# Reading a nanobody interface on a putative acetyltransferase, one step at a time

The chemical problem here is a mixed surface. Aromatic rings sit among acidic and basic side chains, so a binder has to bury greasy area without leaving charges unanswered. The target is a putative acetyltransferase from Corallococcus (the sequence may be one domain of it), and the binder is a 113-residue nanobody. Every structure and every change in binding below is a computational model's prediction; none was observed in an experiment.

Target: MADRGQDGGGLVGYCCYGPTPMTEHAFDLYWIASAPEVRGQGIGAQLISSMEGDLRRRRARLIRVETSATEAYGPTRGFYASMKYGEEARIRDFYKQGDDLIILTKRL

Starting nanobody: QVQLVESGGGLVQPGRSLRLSCAASGYTISYFGSAWYRQAPGKQRELVASIYRYDITFYADSVKGRFTISRDNGKNTVYLQMNSLKPEDTAVYYCNVGQGAYWGQGTQVTVSS

Backbone model:
């Protein structure tokens, strides 16, 4: 099941998250995006902060994000690092040779 | 580098169907998620549908039951099947991947009697 963050239903950006299957207190962040017209206005940070506030109220303990180690995903990794998400695990060559799965987490 | 090309838009009458395609290069869509957004004249861009790993999907309330998002990982392409189209569905439709990092140029859908 996936939940939409507060701005996920708005006109400027969306954040979709939901419970991690088979856990009691973990949530996946599935999707965060803002329209190009509003890039650079801190919308991504606002969406993450709103999601984290909601998840704290719901007694979540762990937020989990999957991403790739390749250059195509570099901007995404940089954004999560700026929001204090850290690398929890890496599986080398998971997607293909030279393309690792990176699991980022933040504990609440 | 990463390129997204939307296609399949057009002018159709209310009640008809269209299927949008978004072909990706430089990005593997099967890894995580893809989404369709739309922007009507004078409005901000809004999420229409998204698909994530394990085929977890989300739809805006205005399109539930009428639109279906899917993907073909072998063709590195994401689709939006739009049935029972209404005039209020008129917009430029955009493909988005990389959790907002990469956007296509858009394809126009116009629903008019």
């Amino acid at each position: 099941m996936a939940d939409r963050g507060q701005d996920g239903g708005g006109l400027v950006g969306y954040c979709c998250y939901g419970p991690t299957p088979m856990t009691e207190h973990a949530f996946d962040l599935y999707w965060i995006a803002s329209a190009p017209e509003v890039r650079g206005q801190g919308i991504g940070a606002q969406l993450i902060s709103s999601m984290e506030g909601d998840l704290r109220r719901r007694r979540a303990r762990l937020i989990r994000v999957e991403t790739s180690a390749t250059e195509a995903y570099g901007p995404t990794r940089g954004f999560y690092a700026s929001m204090k998400y850290g690398e929890e695990a890496r599986i080398r060559d998971f997607y293909k040779q030279g393309d690792d799965l990176i699991i980022l987490t933040k504990r609440l | 580098q990463v390129q997204l090309v939307e296609s399949g838009g057009g002018l159709v009458q209310p009640g008809r169907s269209l299927r949008l395609s978004c072909a990706a290069s430089g990005y593997t869509i099967s890894y995580f998620g893809s989404a369709w957004y739309r922007q009507a004249p004078g409005k901000q861009r809004e999420l229409v549908a998204s698909i994530y790993r394990y085929d977890i999907t989300f739809y805006a309330d205005s399109v539930k039951g009428r639109f279906t998002i899917s993907r073909d990982n072998g063709k590195n392409t994401v689709y939006l099947q739009m049935n029972s189209l209404k005039p209020e569905d008129t917009a430029v439709y955009y493909c988005n991947v990389g959790q907002g990092a990469y956007w296509g140029q858009g394809t126009q859908v116009t629903v008019s009697s």

Residues are numbered sequentially along each chain. On the target, strand residues Asp28, Tyr30, Trp31, Arg64 and Glu66 lie near helix residues Ala72 and Tyr73 and loop residues Pro21, Tyr95 and Asp99. The nanobody meets them mostly through its three binding loops, CDR1 to CDR3. Each step was compared with the current lead, which at first was the starting design.

## 1. Phe32Arg

Phe32, in CDR1, packed against target residues Glu66, Thr67, Ser68, Tyr73 and Tyr95. Under Phe32Arg, binding to the target was predicted to be better, and the mutant became the current lead. Arg32 kept only the packing on Tyr95 but formed a salt bridge with Asp99. Nearby, the binder's Tyr54 gained a hydrogen bond to Asp28. The likely reason is that a positive charge suits this partly acidic edge better than a greasy ring.

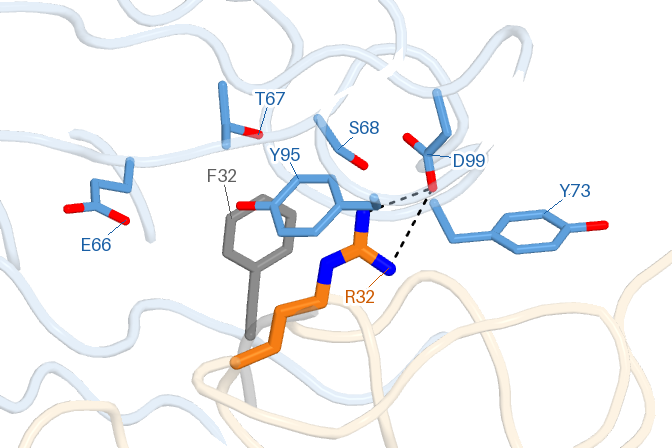
Phe32Arg, with the old side chain in gray, the new one in orange and target residues Glu66, Thr67, Ser68, Tyr73, Tyr95 and Asp99 in blue. In every panel, a dashed line is a polar contact in that particular model; the discussion ignores those that don't recur across predictions.

## 2. Gly33Ala and Gly100Leu

Gly33 in CDR1 only grazed the target's Trp31, while the backbone of Gly100 in CDR3 hydrogen-bonded to Arg39. After this pair of mutations, the predicted affinity for the target was lower, and the current lead stayed. Ala33 now packed on Trp31 and Leu100 on Ala72 and Tyr73, yet the binder's Arg53 lost its hydrogen bond to the backbone of Leu29. The added greasy contact probably did not repay the lost polar ones; the two mutations can't be separated.

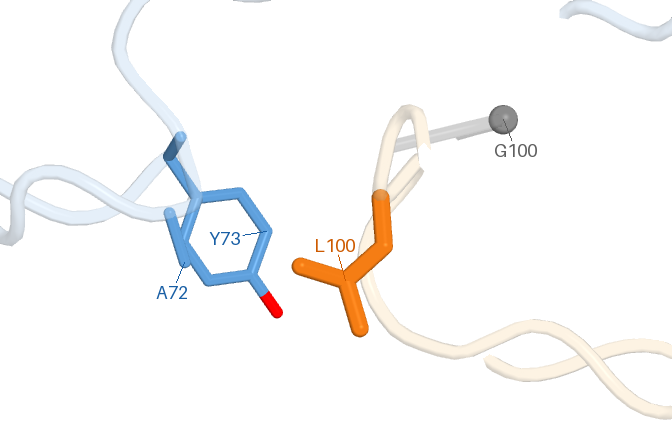
Gly100Leu near target residues Ala72 and Tyr73, with the old binder laid onto the new pose.

## 3. Asn96Ser and Gly98Phe

Both positions are in CDR3. Asn96 packed on the target's Trp31, and Gly98 lightly brushed the same ring. When the two mutations were introduced, the complex was predicted to be weaker, so the lead was kept. The smaller Ser96 hardly reached Trp31, and Phe98 found no lasting partner. Arg53 again lost its bond to the Leu29 backbone. A large aromatic side chain with nothing to pack against probably brought little benefit.

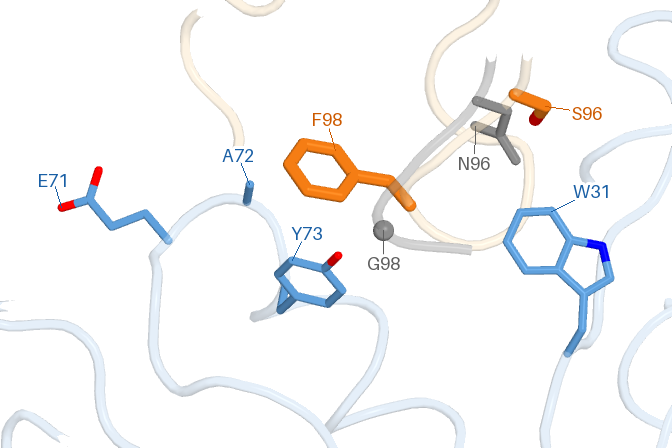
Asn96Ser and Gly98Phe, with target residues Trp31, Glu71, Ala72 and Tyr73.

## 4. Arg53Gly, Tyr54Glu and Gln99Asn

In CDR2, Arg53 made salt bridges with the target's Asp28 and Glu66, despite having Arg64 close by, and Tyr54 packed on Pro21 and Tyr30 while hydrogen-bonding to Asp28 and Arg64. In CDR3, Gln99 packed on Trp31 and hydrogen-bonded to the Ile32 backbone. With all three replaced, the hold of the binder on the target was predicted to loosen, and the lead stood. Gly53 and Glu54 made no stable contacts, and Asn99 kept only its packing. Removing the positive charge that faced two acids is a plausible cause, though the mutations came together.

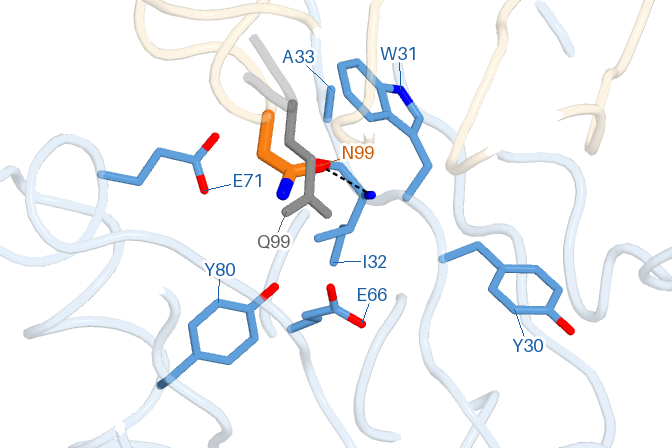
Gln99Asn, with target residues Tyr30, Trp31, Ile32, Ala33, Glu66, Glu71 and Tyr80.

## 5. Arg53His, Tyr54Lys and Gln99Met

The same three residues, with the contacts just described, were changed to different side chains. Under this trio, binding was predicted to be worse, and the lead was retained. His53 kept one hydrogen bond, to Glu66, and Lys54 settled on nothing. Met99 packed on Trp31, Ile32 and Tyr80 but gave up the polar bond. Histidine is a less dependable positive charge than arginine, which may explain part of the loss.

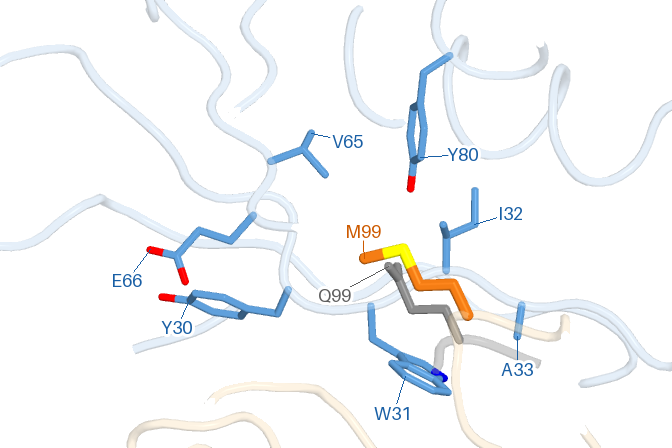
Gln99Met, with target residues Tyr30, Trp31, Ile32, Ala33, Val65, Glu66 and Tyr80.

## 6. Tyr31Arg and Ala101Ile

In the current lead, Tyr31 of CDR1 just touched the target's Glu66, and Ala101 of CDR3 just touched Ala72. After these mutations, the affinity was predicted to be higher, and the pair was carried forward as the new lead. Arg31 formed a salt bridge with Glu66 and packed on Phe94, although it sat near the like-charged Arg64. Ile101 packed on Ala72 and Tyr73. Both changes plausibly helped, one by charge and one by greasy bulk, but their shares are unknown.

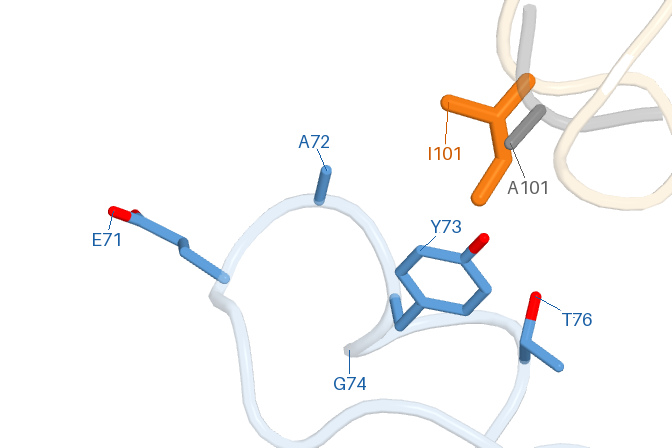
Ala101Ile, with target residues Glu71, Ala72, Tyr73, Gly74 and Thr76.

## 7. Ile56Tyr and Gln99Val

Ile56 in CDR2 packed on the target's Tyr30. Gln99 packed on Trp31 and hydrogen-bonded to Tyr80 and to the backbone of Ile32. When both were replaced, the complex was predicted to be no different, to within the model's resolution, and the lead stayed as it was. Tyr56 spread over Met1, Ala2 and Tyr30, while Val99 kept only Trp31. Extra packing at one site may have offset lost hydrogen bonds at the other.

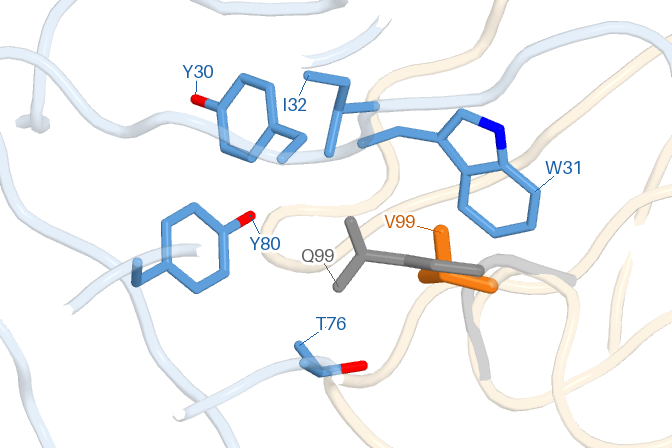
Gln99Val, with target residues Tyr30, Trp31, Ile32, Thr76 and Tyr80.

## 8. Thr28Ile, Arg31Ile and Tyr54Arg

Thr28 in CDR1 hydrogen-bonded to the backbone of the target's Tyr95. Arg31 held Glu66, and Tyr54 held Asp28 and Arg64. With this trio, the binder's hold was predicted to loosen greatly, and the lead was unchanged. Ile28 barely met Tyr95, and Ile31 packed there instead of pairing with Glu66. Arg54 did form a salt bridge with Asp28. Uncharged Ile31 probably left Glu66 less well answered, but no single mutation can be blamed.

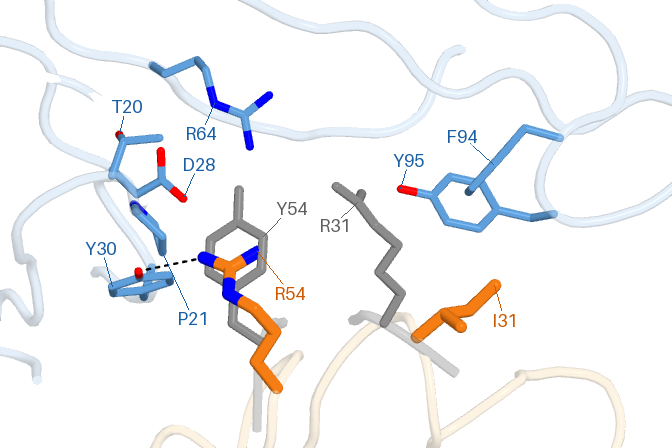
Arg31Ile and Tyr54Arg, with target residues Thr20, Pro21, Asp28, Tyr30, Arg64, Phe94 and Tyr95.

## 9. Tyr52Leu and Gly98Glu

Tyr52 in CDR2 packed on the target's Cys16, Tyr30 and Trp31, while Gly98 skimmed Trp31 and Tyr73. Under these mutations, binding was predicted to be worse, leaving the lead in place. Leu52 touched the same three residues, and Glu98 made only glancing contacts. The binder's Tyr27 lost its hydrogen bond to Tyr73. Leucine lacks the aromatic ring that could stack with Tyr30 and Trp31, a possible but unproven reason.

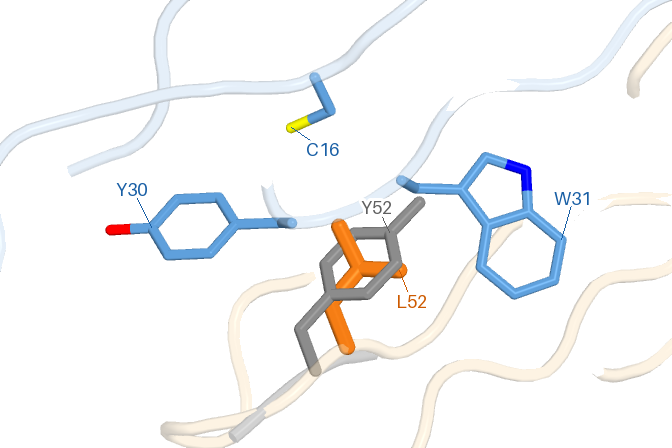
Tyr52Leu, with target residues Cys16, Tyr30 and Trp31.

## 10. Gly33Arg, Ser34Asp and Ala35Pro

These CDR1 neighbors all faced the target's Trp31: Ala35 packed on it, and the other two only brushed it. After the triple mutation, the predicted affinity was far lower, and the lead survived. The model could not place this complex reliably, so there are no new contacts to interpret. Bulk and charge introduced beside an aromatic ring may have been poorly tolerated, but that is a guess.

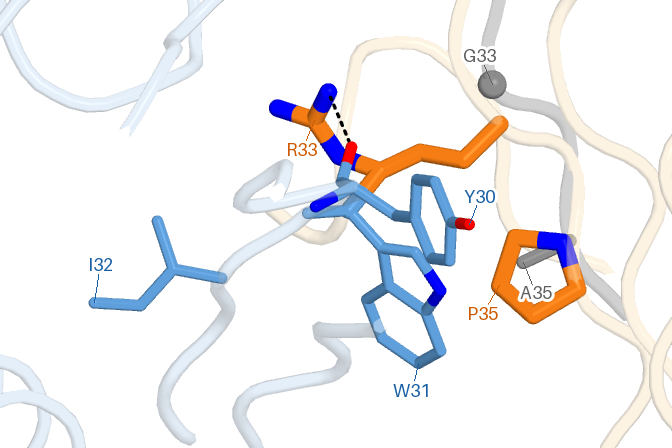
Gly33Arg and Ala35Pro, with target residues Tyr30, Trp31 and Ile32.

## 11. Arg31Ile, Arg53Gly and Gln99Pro

Arg31 and Arg53 both formed salt bridges with the target's Glu66, and Arg53 also paired with Asp28. Gln99 hydrogen-bonded to Tyr80 and the Ile32 backbone. When all three were replaced, the complex was predicted to be much weaker, and the lead remained. Again the modelled pose was too uncertain to read contacts from. Two positive charges facing acidic residues had gone, which fits the direction of the result.

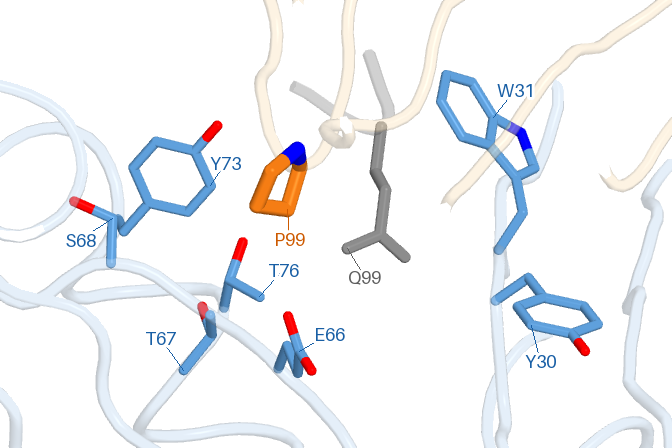
Gln99Pro, with the variant laid onto the earlier design's pose and target residues Tyr30, Trp31, Glu66, Thr67, Ser68, Tyr73 and Thr76.

## 12. Tyr54Arg and Ile101Ala

Tyr54 packed on the target's Pro21 and Tyr30 and bonded to Asp28 and Arg64. Ile101 packed on Ala72 and Tyr73. With both mutations, the hold on the target was predicted to loosen, and the lead was kept. Arg54 retained only Pro21, and Ala101 reached nothing firmly. Alanine is probably too small to fill the space isoleucine had covered, while position 54 lost its polar bonds as well.

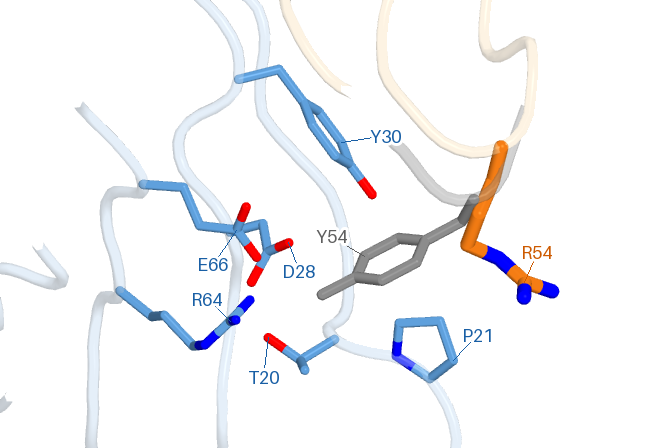
Tyr54Arg, with target residues Thr20, Pro21, Asp28, Tyr30, Arg64 and Glu66.

## 13. Gly33Leu

This mutation was made alone. Gly33 merely grazed the target's Trp31. Under Gly33Leu, binding was predicted to be far worse, and the lead did not change. Leu33 packed on Trp31, but the binder's Tyr52 lost Cys16 and Arg53 lost its packing on Asp28. The larger side chain probably disturbed its neighbors more than its own contact helped.

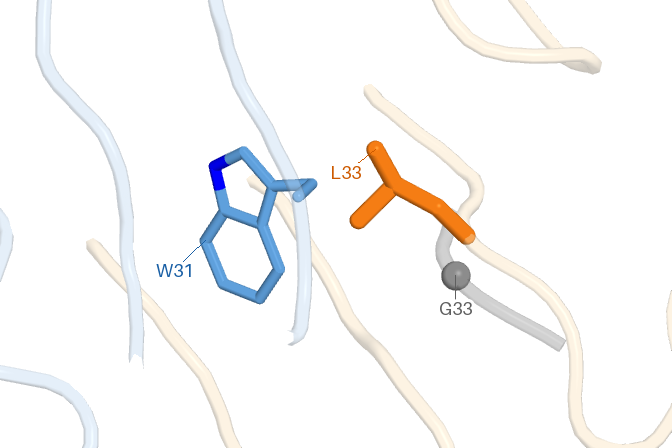
Gly33Leu, with target residue Trp31.

## 14. Phe58Lys, Asn96Asp and Gly98Ala

Phe58 in CDR2 packed on the target's Cys16, Asn96 packed on Trp31, and Gly98 touched Trp31 and Tyr73 only lightly. After these mutations, the affinity was predicted to be higher, and all three entered the new lead. Yet each new residue kept the contacts of the old one, and the only gain was the binder's Thr28 packing on Tyr95. The contacts don't explain the improvement, nor which mutation mattered.

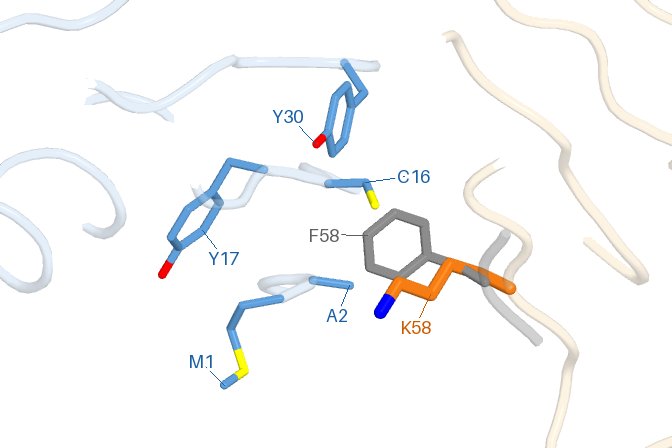
Phe58Lys, with target residues Met1, Ala2, Cys16, Tyr17 and Tyr30.

## 15. Ser30Pro, Arg31Asn and Tyr54Arg

Ser30 in CDR1 packed on the target's Tyr95. Arg31 paired with Glu66, and Tyr54 bonded to Asp28 and Arg64. When this trio was introduced, the complex was predicted to be much weaker, and the lead held. The modelled binder shifted on the surface: Pro30 and Asn31 scarcely met Tyr95, and Arg54 had no settled contact. Asparagine has no charge to pair with Glu66, a likely contributor.

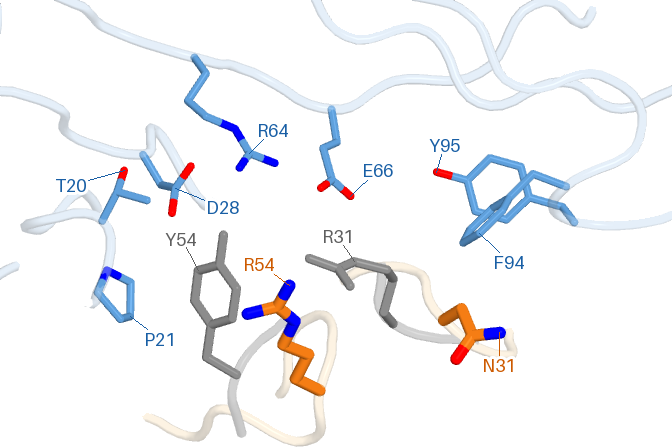
Arg31Asn and Tyr54Arg, with target residues Thr20, Pro21, Asp28, Arg64, Glu66, Phe94 and Tyr95.

## 16. Ala35Leu and Arg53His

Ala35 packed on the target's Trp31, and Arg53 made its salt bridges with Asp28 and Glu66. With both mutations, the binder's grip was predicted to loosen, so the lead from step 14 stood. Leu35 added packing on Tyr14. His53 kept a hydrogen bond to Asp28 but neither salt bridge, and that weaker charge pairing probably outweighed the extra greasy contact.

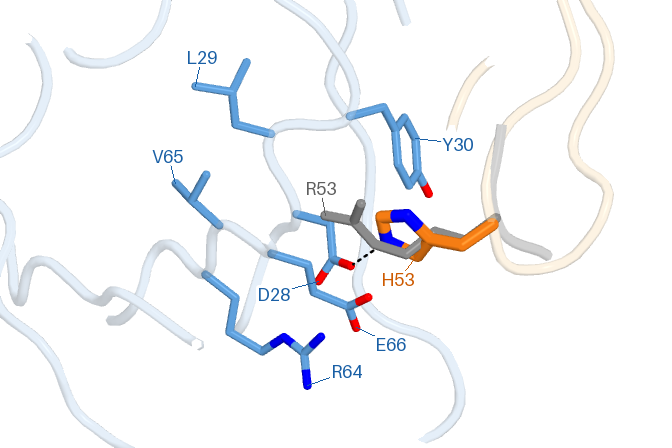
Arg53His, with target residues Asp28, Leu29, Tyr30, Arg64, Val65 and Glu66.

## What this target wants from a binder

The best design overall was the lead from step 14, predicted to bind far better than the start. It carried Tyr31Arg, Phe32Arg, Phe58Lys, Asn96Asp, Gly98Ala and Ala101Ile.

Final nanobody: QVQLVESGGGLVQPGRSLRLSCAASGYTISRRGSAWYRQAPGKQRELVASIYRYDITKYADSVKGRFTISRDNGKNTVYLQMNSLKPEDTAVYYCDVAQGIYWGQGTQVTVSS

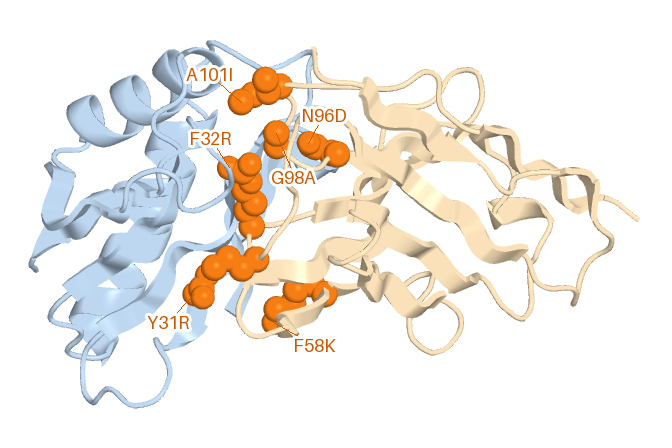
The whole final complex, with the target in pale blue, the binder in pale orange and the side chains that differ from the start as orange spheres.

The predictions favor positive charge where the target is acidic: arginine at 53 for Asp28 and Glu66, at 31 for Glu66, and at 32 for Asp99. Only the change at 32 was tested alone. Glycine or histidine at 53, and isoleucine or asparagine at 31, appeared only in weaker combinations.

Tyrosine looks best kept at 54, where it combines packing with hydrogen bonds; glutamate, lysine and arginine all came out worse, always with other mutations. Tyr52 is likewise worth keeping over leucine, with less evidence. At 101, a mid-sized greasy residue such as isoleucine seems to suit Ala72 and Tyr73 better than alanine.

Near Trp31, restraint is favored. Gly33 is best left alone, since leucine by itself was strongly unfavorable, and Ala35 is best left small. Gln99 can pack and hydrogen-bond at once; valine was tolerated alongside Ile56Tyr, while asparagine, methionine and proline fell in losing sets. At 98, alanine was accepted, but phenylalanine and glutamate were not favored in their combinations. Overall, new greasy contact did not make up for disturbing the charged and polar network.